# Fitting a nanobody to a patch of charged and hydrophobic side chains

A surface that mixes charged and hydrophobic side chains poses an awkward problem. A binder gains by shielding the nonpolar parts from water, but it must do so without burying unpaired charges or pushing like charges together. The site here, formed by helices and neighboring loops on the S-adenosylmethionine decarboxylase proenzyme from Candidatus Amesbacteria, is such a surface.

The target sequence: MQKTSSLPDKPFTQHFVIWVYKPKVMPKTETEVVYLLSELCRRLNLTLISTVVNLFSPHGITAAAILSQSHLVIHTWPEREYLRVDLVICVKQEHDTVERELSIIFEPEMIMVTA

The starting binder, a 126-residue nanobody: DVQLVESGGGLVQAGGSLRVSCAASGRTLSDYDMGWFRQAPGKEREFVAAIRWSNDDTYYADSVKGRFTISRDSAKNTVYLQMNSLKPEDTAVYYCAALNPRRSLLGLFRGRADYWGQGTQVTVSS

Residues are numbered sequentially along each chain, not by an antibody scheme. Each mutant is made from, and compared with, the best design so far, called the baseline. All structures and outcomes here are computed predictions, and none has been checked in the lab.

## Phe109→Asn

What happens when Phe109, in the nanobody's CDR3 binding loop, becomes asparagine? The mutation is computed to be unfavorable. It trades a large hydrophobic ring for a small polar amide, but neither the starting design nor the mutant can be placed reliably on the target, so contacts offer no explanation.

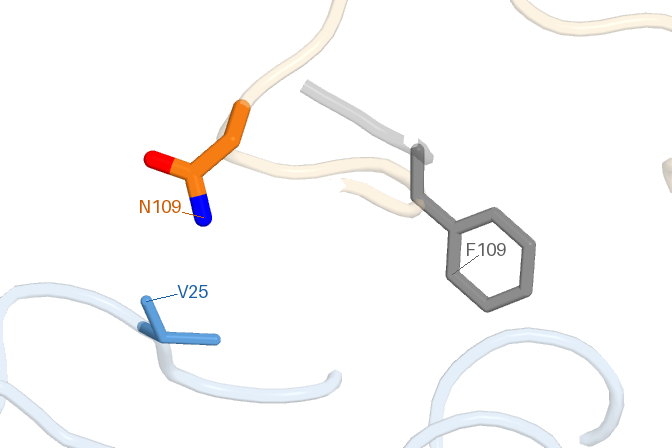
Phe109→Asn near target Val25, with the old binder overlaid on the new pose, the old side chain gray, the new one orange and the target blue. The close-ups each come from a single predicted structure, whose polar contacts are dashed; only those that persist from model to model count as bonds in the text.

## Arg110→Lys

How does lysine compare with arginine at CDR3 position 110? This swap is computed to be unfavorable too. Lysine keeps the positive charge while offering fewer hydrogen-bond donors, though with the binding mode still uncertain, the result cannot be tied to that difference.

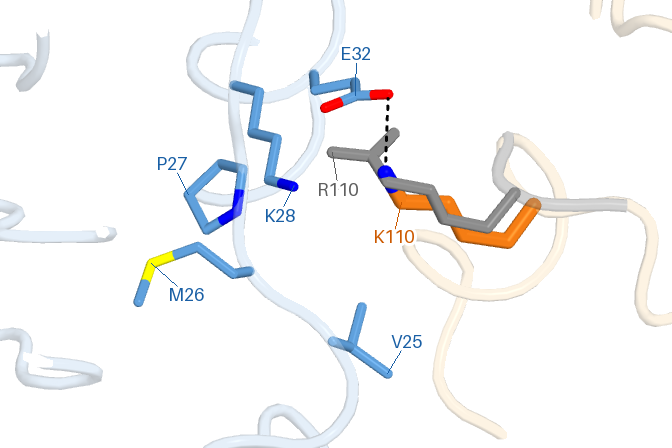
Arg110→Lys beside target Val25, Met26, Pro27, Lys28 and Glu32.

## Tyr59→Leu

What does leucine do in place of Tyr59, in the CDR2 loop? The computed effect is neutral, and the starting design remains the baseline. The mutant does adopt a defined pose, with Leu59 against target Thr31 and Tyr35, but there are no dependable earlier contacts to compare it with.

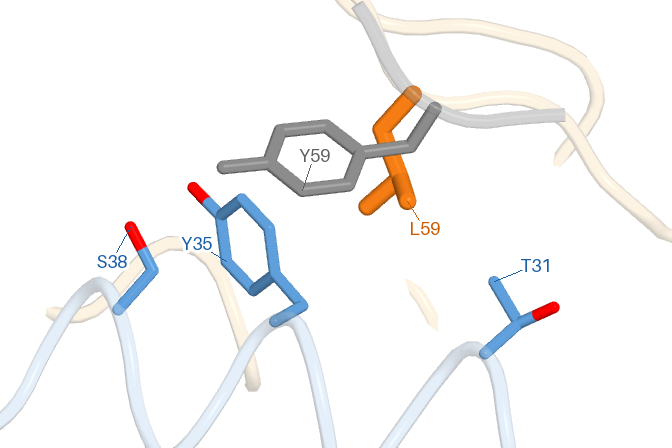
Tyr59→Leu with target Thr31, Tyr35 and Ser38.

## Phe109→Tyr

What if Phe109 keeps its ring and gains a hydroxyl? Tyrosine is computed to be unfavorable. A hydroxyl can be costly to bury without a partner, but neither design docks clearly enough to show whether that applies.

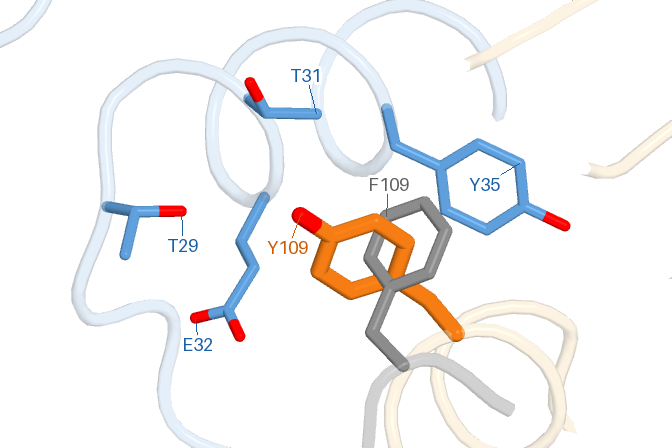
Phe109→Tyr near target Thr29, Thr31, Glu32 and Tyr35.

## Phe109→Arg

How does a positively charged arginine fare at the same position? It is also computed to be unfavorable, again with no trustworthy pose. Since an amide, a phenol and a cation all fall short of phenylalanine, position 109 seems to prefer a wholly nonpolar side chain.

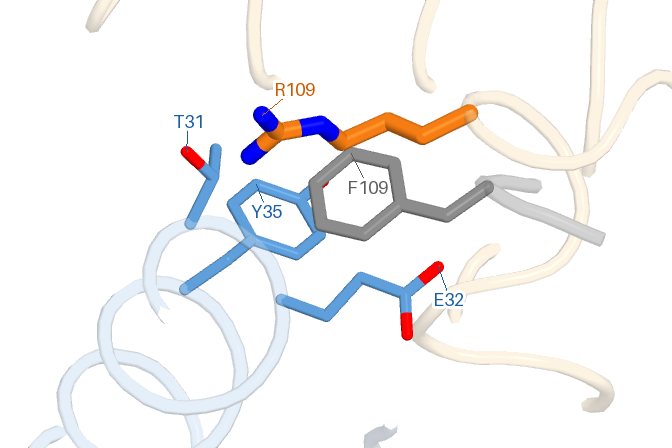
Phe109→Arg alongside target Thr31, Glu32 and Tyr35.

## Arg52→Val

What comes of replacing Arg52 in CDR2 with a small, uncharged valine? The mutation is computed to make little difference, so the baseline stands. Both poses are uncertain, and the only lesson is that removing this charge is not enough to improve the starting design.

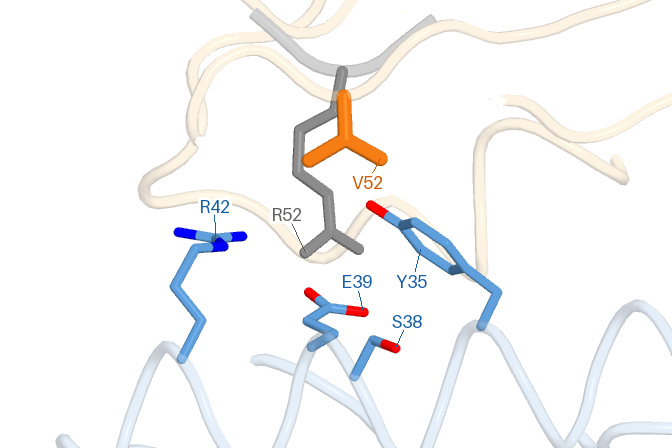
Arg52→Val with target Tyr35, Ser38, Glu39 and Arg42.

## Gly107→Phe

What happens when Gly107 in CDR3 becomes phenylalanine? The change is computed to be strongly favorable, and this mutant becomes the baseline.

Where the glycine design has no settled position, Phe107 lies against target Lys24, Val25 and Glu107, all loop residues. Two of them are charged, but lysine and glutamate carry their charges at the ends of hydrocarbon stems, which can join valine in forming a nonpolar surface. The ring plausibly anchors CDR3 there, and replacing a flexible glycine may also steady the loop.

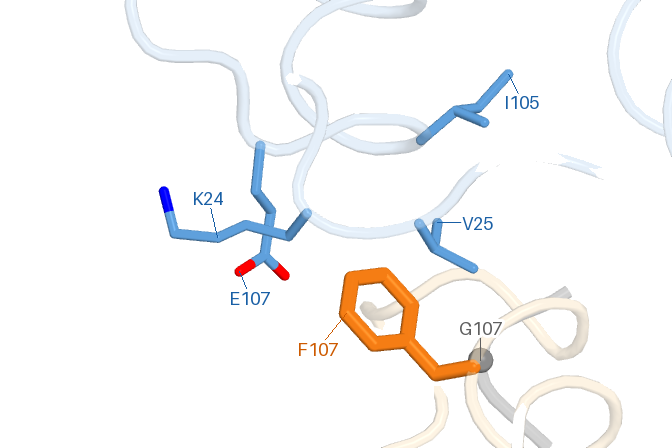
Gly107→Phe among target Lys24, Val25, Ile105 and Glu107.

## Arg52→Tyr, Pro101→Ser and Arg102→Asp

With Phe107 in place, what is the effect of Arg52→Tyr in CDR2 together with Pro101→Ser and Arg102→Asp in CDR3? The trio is computed to be favorable, and all three mutations join the baseline.

Arg52 sits close to target Arg42, pairing two positive charges. Tyr52 instead rests against target Tyr35, Glu39 and Arg42 and hydrogen-bonds to the latter two. In CDR3, Pro101 has no stable contact, and Ser101 only grazes target Arg43. Arg102's backbone hydrogen bond to that arginine disappears, leaving Asp102 just brushing target Ile104.

Elsewhere, binder Asp57 gains a salt bridge to target Arg42, while binder Tyr59 and Lys65 engage target Thr31. Binder Ser104 and Leu106 let go of target Glu39 and Glu32, respectively. Exchanging repulsion for packing and hydrogen bonds is an appealing explanation, but no mutation is tested alone, so the credit belongs to the set.

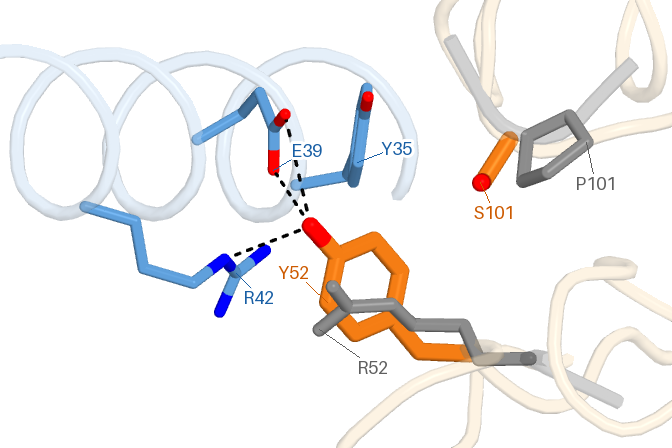
Arg52→Tyr and Pro101→Ser, shown with target Tyr35, Glu39 and Arg42.

## Tyr59→Trp

How does the larger ring system of tryptophan fare at CDR2 position 59? It is computed to be unfavorable, and tyrosine stays. Tyr59 contacts target Thr31 and Tyr35, whereas Trp59 shifts to Val34 and Tyr35. Binder Tyr52 loses its contact with Tyr35, and binder Leu106 exchanges target Phe106 for Glu32. The extra bulk appears to disturb the fit well beyond its own position.

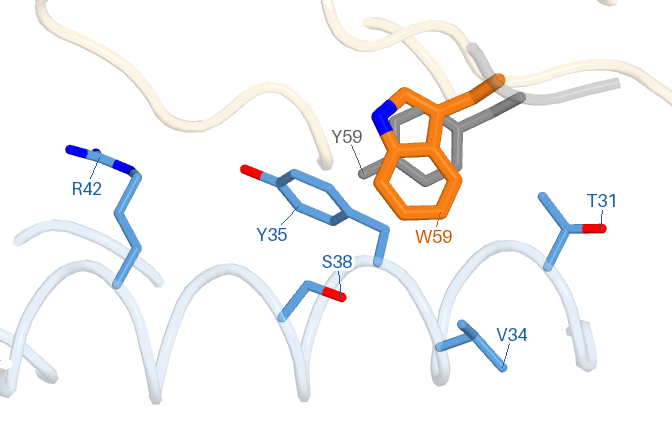
Tyr59→Trp beside target Thr31, Val34, Tyr35, Ser38 and Arg42.

## Arg110→Lys, Tyr52→Gly and Phe107→Leu

What follows when Tyr52→Gly in CDR2 is combined with Phe107→Leu and Arg110→Lys in CDR3? The computed result is strongly unfavorable, leaving the baseline unchanged.

Gly52 keeps none of tyrosine's contacts, and Leu107 reaches target Val25 but no longer Lys24 or Glu107. Lys110 preserves the salt bridge to target Glu32 and packs against it and Val25. However, it gives up arginine's hydrogen bond to the Met26 backbone and its contact with the like-charged Lys28. The binder also loses the Asp57 salt bridge and two links to target Thr31. All three side chains shrink, and the damage cannot be apportioned among them.

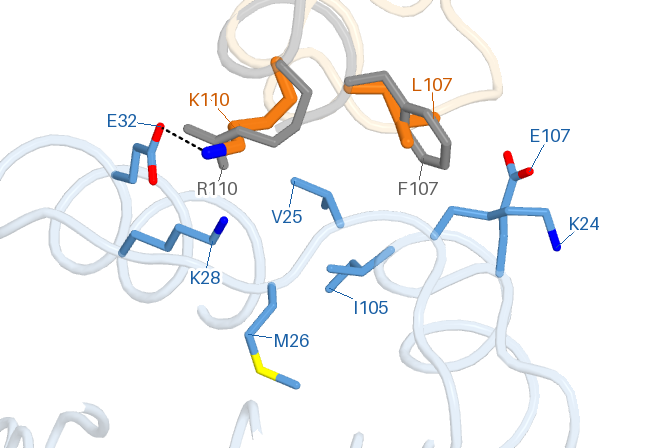
Arg110→Lys and Phe107→Leu with target residues including Lys24, Val25, Met26, Lys28, Glu32 and Glu107.

## Ser101→His

What does histidine do in place of Ser101 in CDR3? The mutation is computed to be unfavorable and is dropped. Serine makes glancing contact with target Arg43, while histidine finds no lasting partner. Further off, binder Tyr52 loses its packing on Tyr35 and its hydrogen bond to Glu39, and the Asp57 salt bridge breaks. A peripheral residue may therefore matter indirectly, perhaps through loop shape.

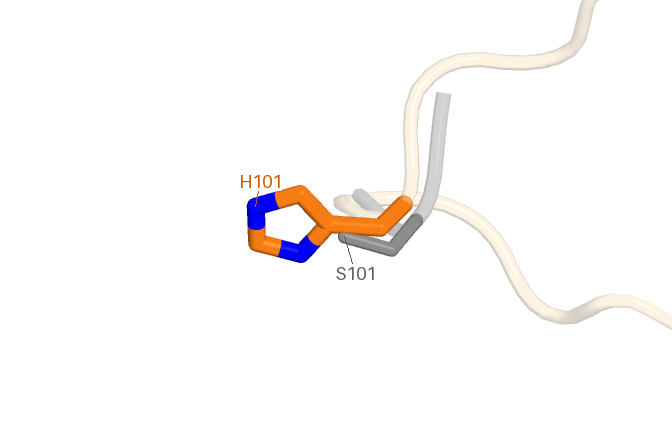
Ser101→His, with no target residue near enough to be drawn.

## Tyr52→Leu, Leu105→Val and Phe107→Tyr

How does the binder respond to Tyr52→Leu in CDR2 plus Leu105→Val and Phe107→Tyr in CDR3? Together they are computed to be highly unfavorable, and none is kept.

Tyr107 retains phenylalanine's packing partners and adds a hydrogen bond to target Glu107. Leu52, however, loses hold of Tyr35, Glu39 and Arg42 on the target helix. Leu105 packs against target Tyr35 and hydrogen-bonds to it through its own backbone, whereas Val105 makes only a backbone hydrogen bond to Glu39. The Asp57 salt bridge goes too. The losses along the helix probably outweigh the gains, so Tyr107 itself cannot be judged.

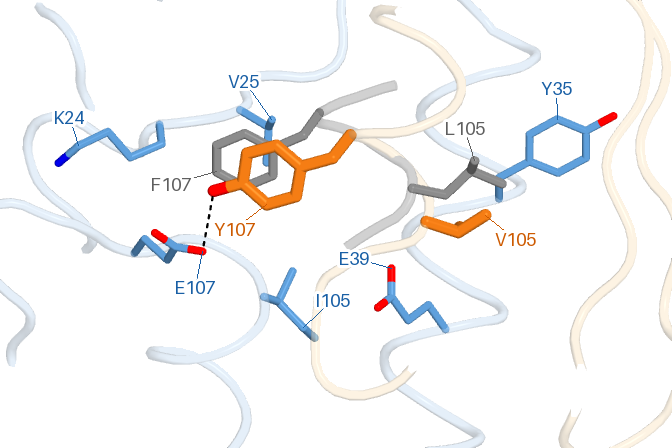
Phe107→Tyr and Leu105→Val near target Lys24, Val25, Tyr35, Glu39, Ile105 and Glu107.

## Ser104→Arg, Leu105→Ile and Leu106→Ala

What if three consecutive CDR3 residues change, through Ser104→Arg, Leu105→Ile and Leu106→Ala? This mutant is computed to be strongly unfavorable, so the baseline holds.

The nanobody docks differently. In the baseline, Ser104 touches target Ile105 and hydrogen-bonds to its backbone. Arg104 instead forms a salt bridge with target Glu39 and a backbone hydrogen bond to Tyr35, but approaches the positive Arg42. Binder Ile105 leaves Tyr35 for Val25 and Glu39. Ala106 has no steady contact, where leucine nestles among target Val25, Pro27, Tyr35 and Phe106. Abandoning that hydrophobic cluster is probably costly, though the new pose and simultaneous mutations blur the cause.

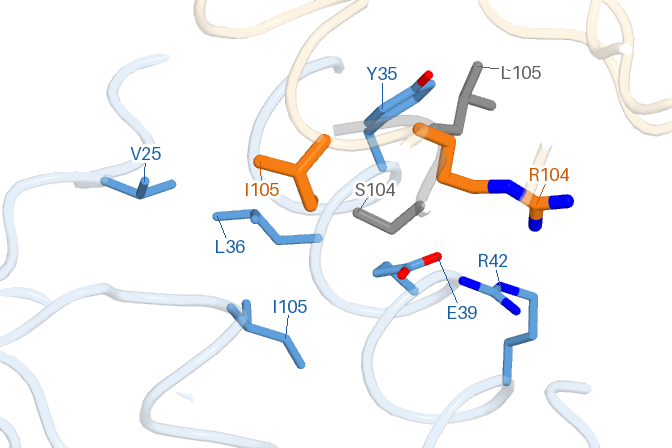
Ser104→Arg and Leu105→Ile, with the old binder overlaid on the new pose, near target Val25, Tyr35, Leu36, Glu39, Arg42 and Ile105.

## Leu105→Val

What does Leu105→Val in CDR3 do on its own? The computed effect is strongly unfavorable, and leucine stays.

Packing against target Tyr35 again vanishes, and the backbone hydrogen bond moves to Glu39. Binder Tyr52 loosens its grip on the helix and Asp57 loses its salt bridge, while new contacts from binder Asp102, Ser104 and Leu106 fail to compensate. Valine is shorter than leucine and branches at the β-carbon, next to the backbone, so it may both fall short of Tyr35 and reshape the loop. It could account for much of the loss in the earlier triple mutant containing it.

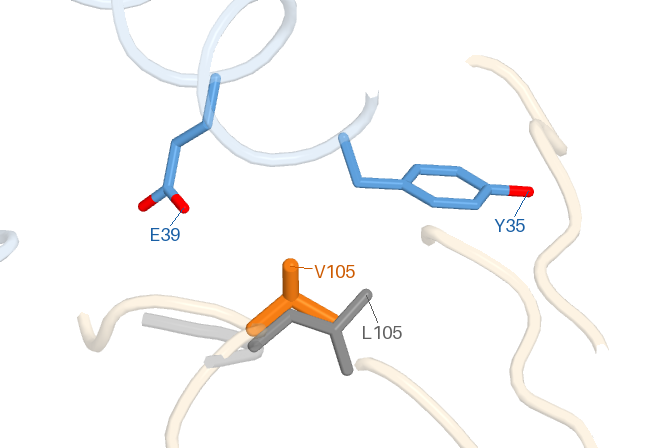
Leu105→Val with target Tyr35 and Glu39.

## Asp57→Glu, Tyr59→Gln and Leu105→Ile

How do Asp57→Glu and Tyr59→Gln in CDR2 combine with Leu105→Ile in CDR3? The combination is computed to be very unfavorable and is not carried forward.

Glu57 has the same charge as aspartate, yet loses the salt bridge to target Arg42. Gln59 still touches target Tyr35 but no longer Thr31. Binder Ile105 behaves like valine, leaving Tyr35 and making its backbone hydrogen bond to Glu39. Because isoleucine matches leucine in size, this hints that β-branching is the trouble, although isoleucine is never tested alone.

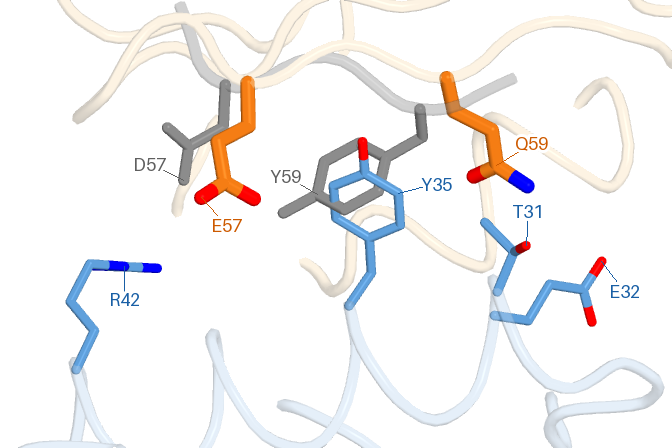
Tyr59→Gln and Asp57→Glu beside target Thr31, Glu32, Tyr35 and Arg42.

## What this target wants from a binder

The best design carries Gly107→Phe, Arg52→Tyr, Pro101→Ser and Arg102→Asp. It is computed to be far more favorable than the start, and its interface is predicted with confidence.

Its sequence: DVQLVESGGGLVQAGGSLRVSCAASGRTLSDYDMGWFRQAPGKEREFVAAIYWSNDDTYYADSVKGRFTISRDSAKNTVYLQMNSLKPEDTAVYYCAALNSDRSLLFLFRGRADYWGQGTQVTVSS

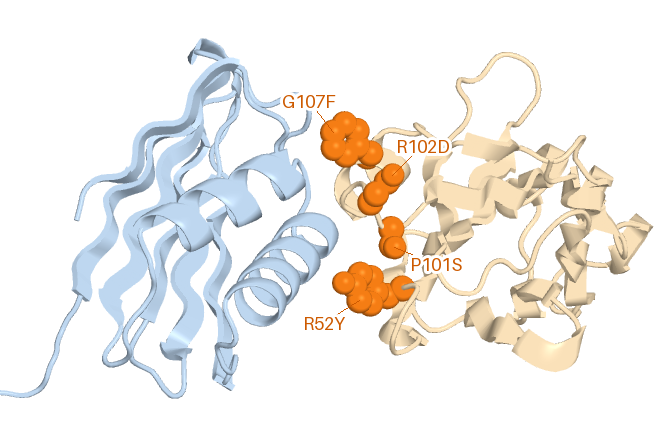
The final complex, with the target pale blue, the binder pale orange and the side chains that differ from the start as orange spheres.

The predictions favor a hydrophobic core in CDR3: Leu105 on target Tyr35, Leu106 in the neighboring nonpolar cluster, Phe109 against target Glu32 and Tyr35, and an aromatic ring at 107 over target Lys24, Val25 and Glu107. Single mutations give the strongest support to Phe107 and Leu105.

Around that core, they favor matched polar partners. Binder Tyr52 hydrogen-bonds to target Glu39 and Arg42, and the short acid Asp57 pairs with Arg42. Binder Arg103 and Arg110 form salt bridges with target Glu107 and Glu32, while Arg110 and the small Ser104 also bond to the target's backbone. Binder Tyr59 spans target Thr31 and Tyr35, and in the framework, Lys65 and the backbone of Tyr60 hydrogen-bond to Thr31.

The predictions disfavor more polar residues at binder position 109, lysine at 110, tryptophan at 59, histidine at 101 and valine, probably also isoleucine, at 105. Smaller side chains at 52, 106 and 107 look risky, although those at 52 and 106 fare badly only in combined mutants. Above all, the favored design stays packed around target Tyr35 and paired with Arg42, and in these mutants new hydrogen bonds elsewhere never make up for losing that hold.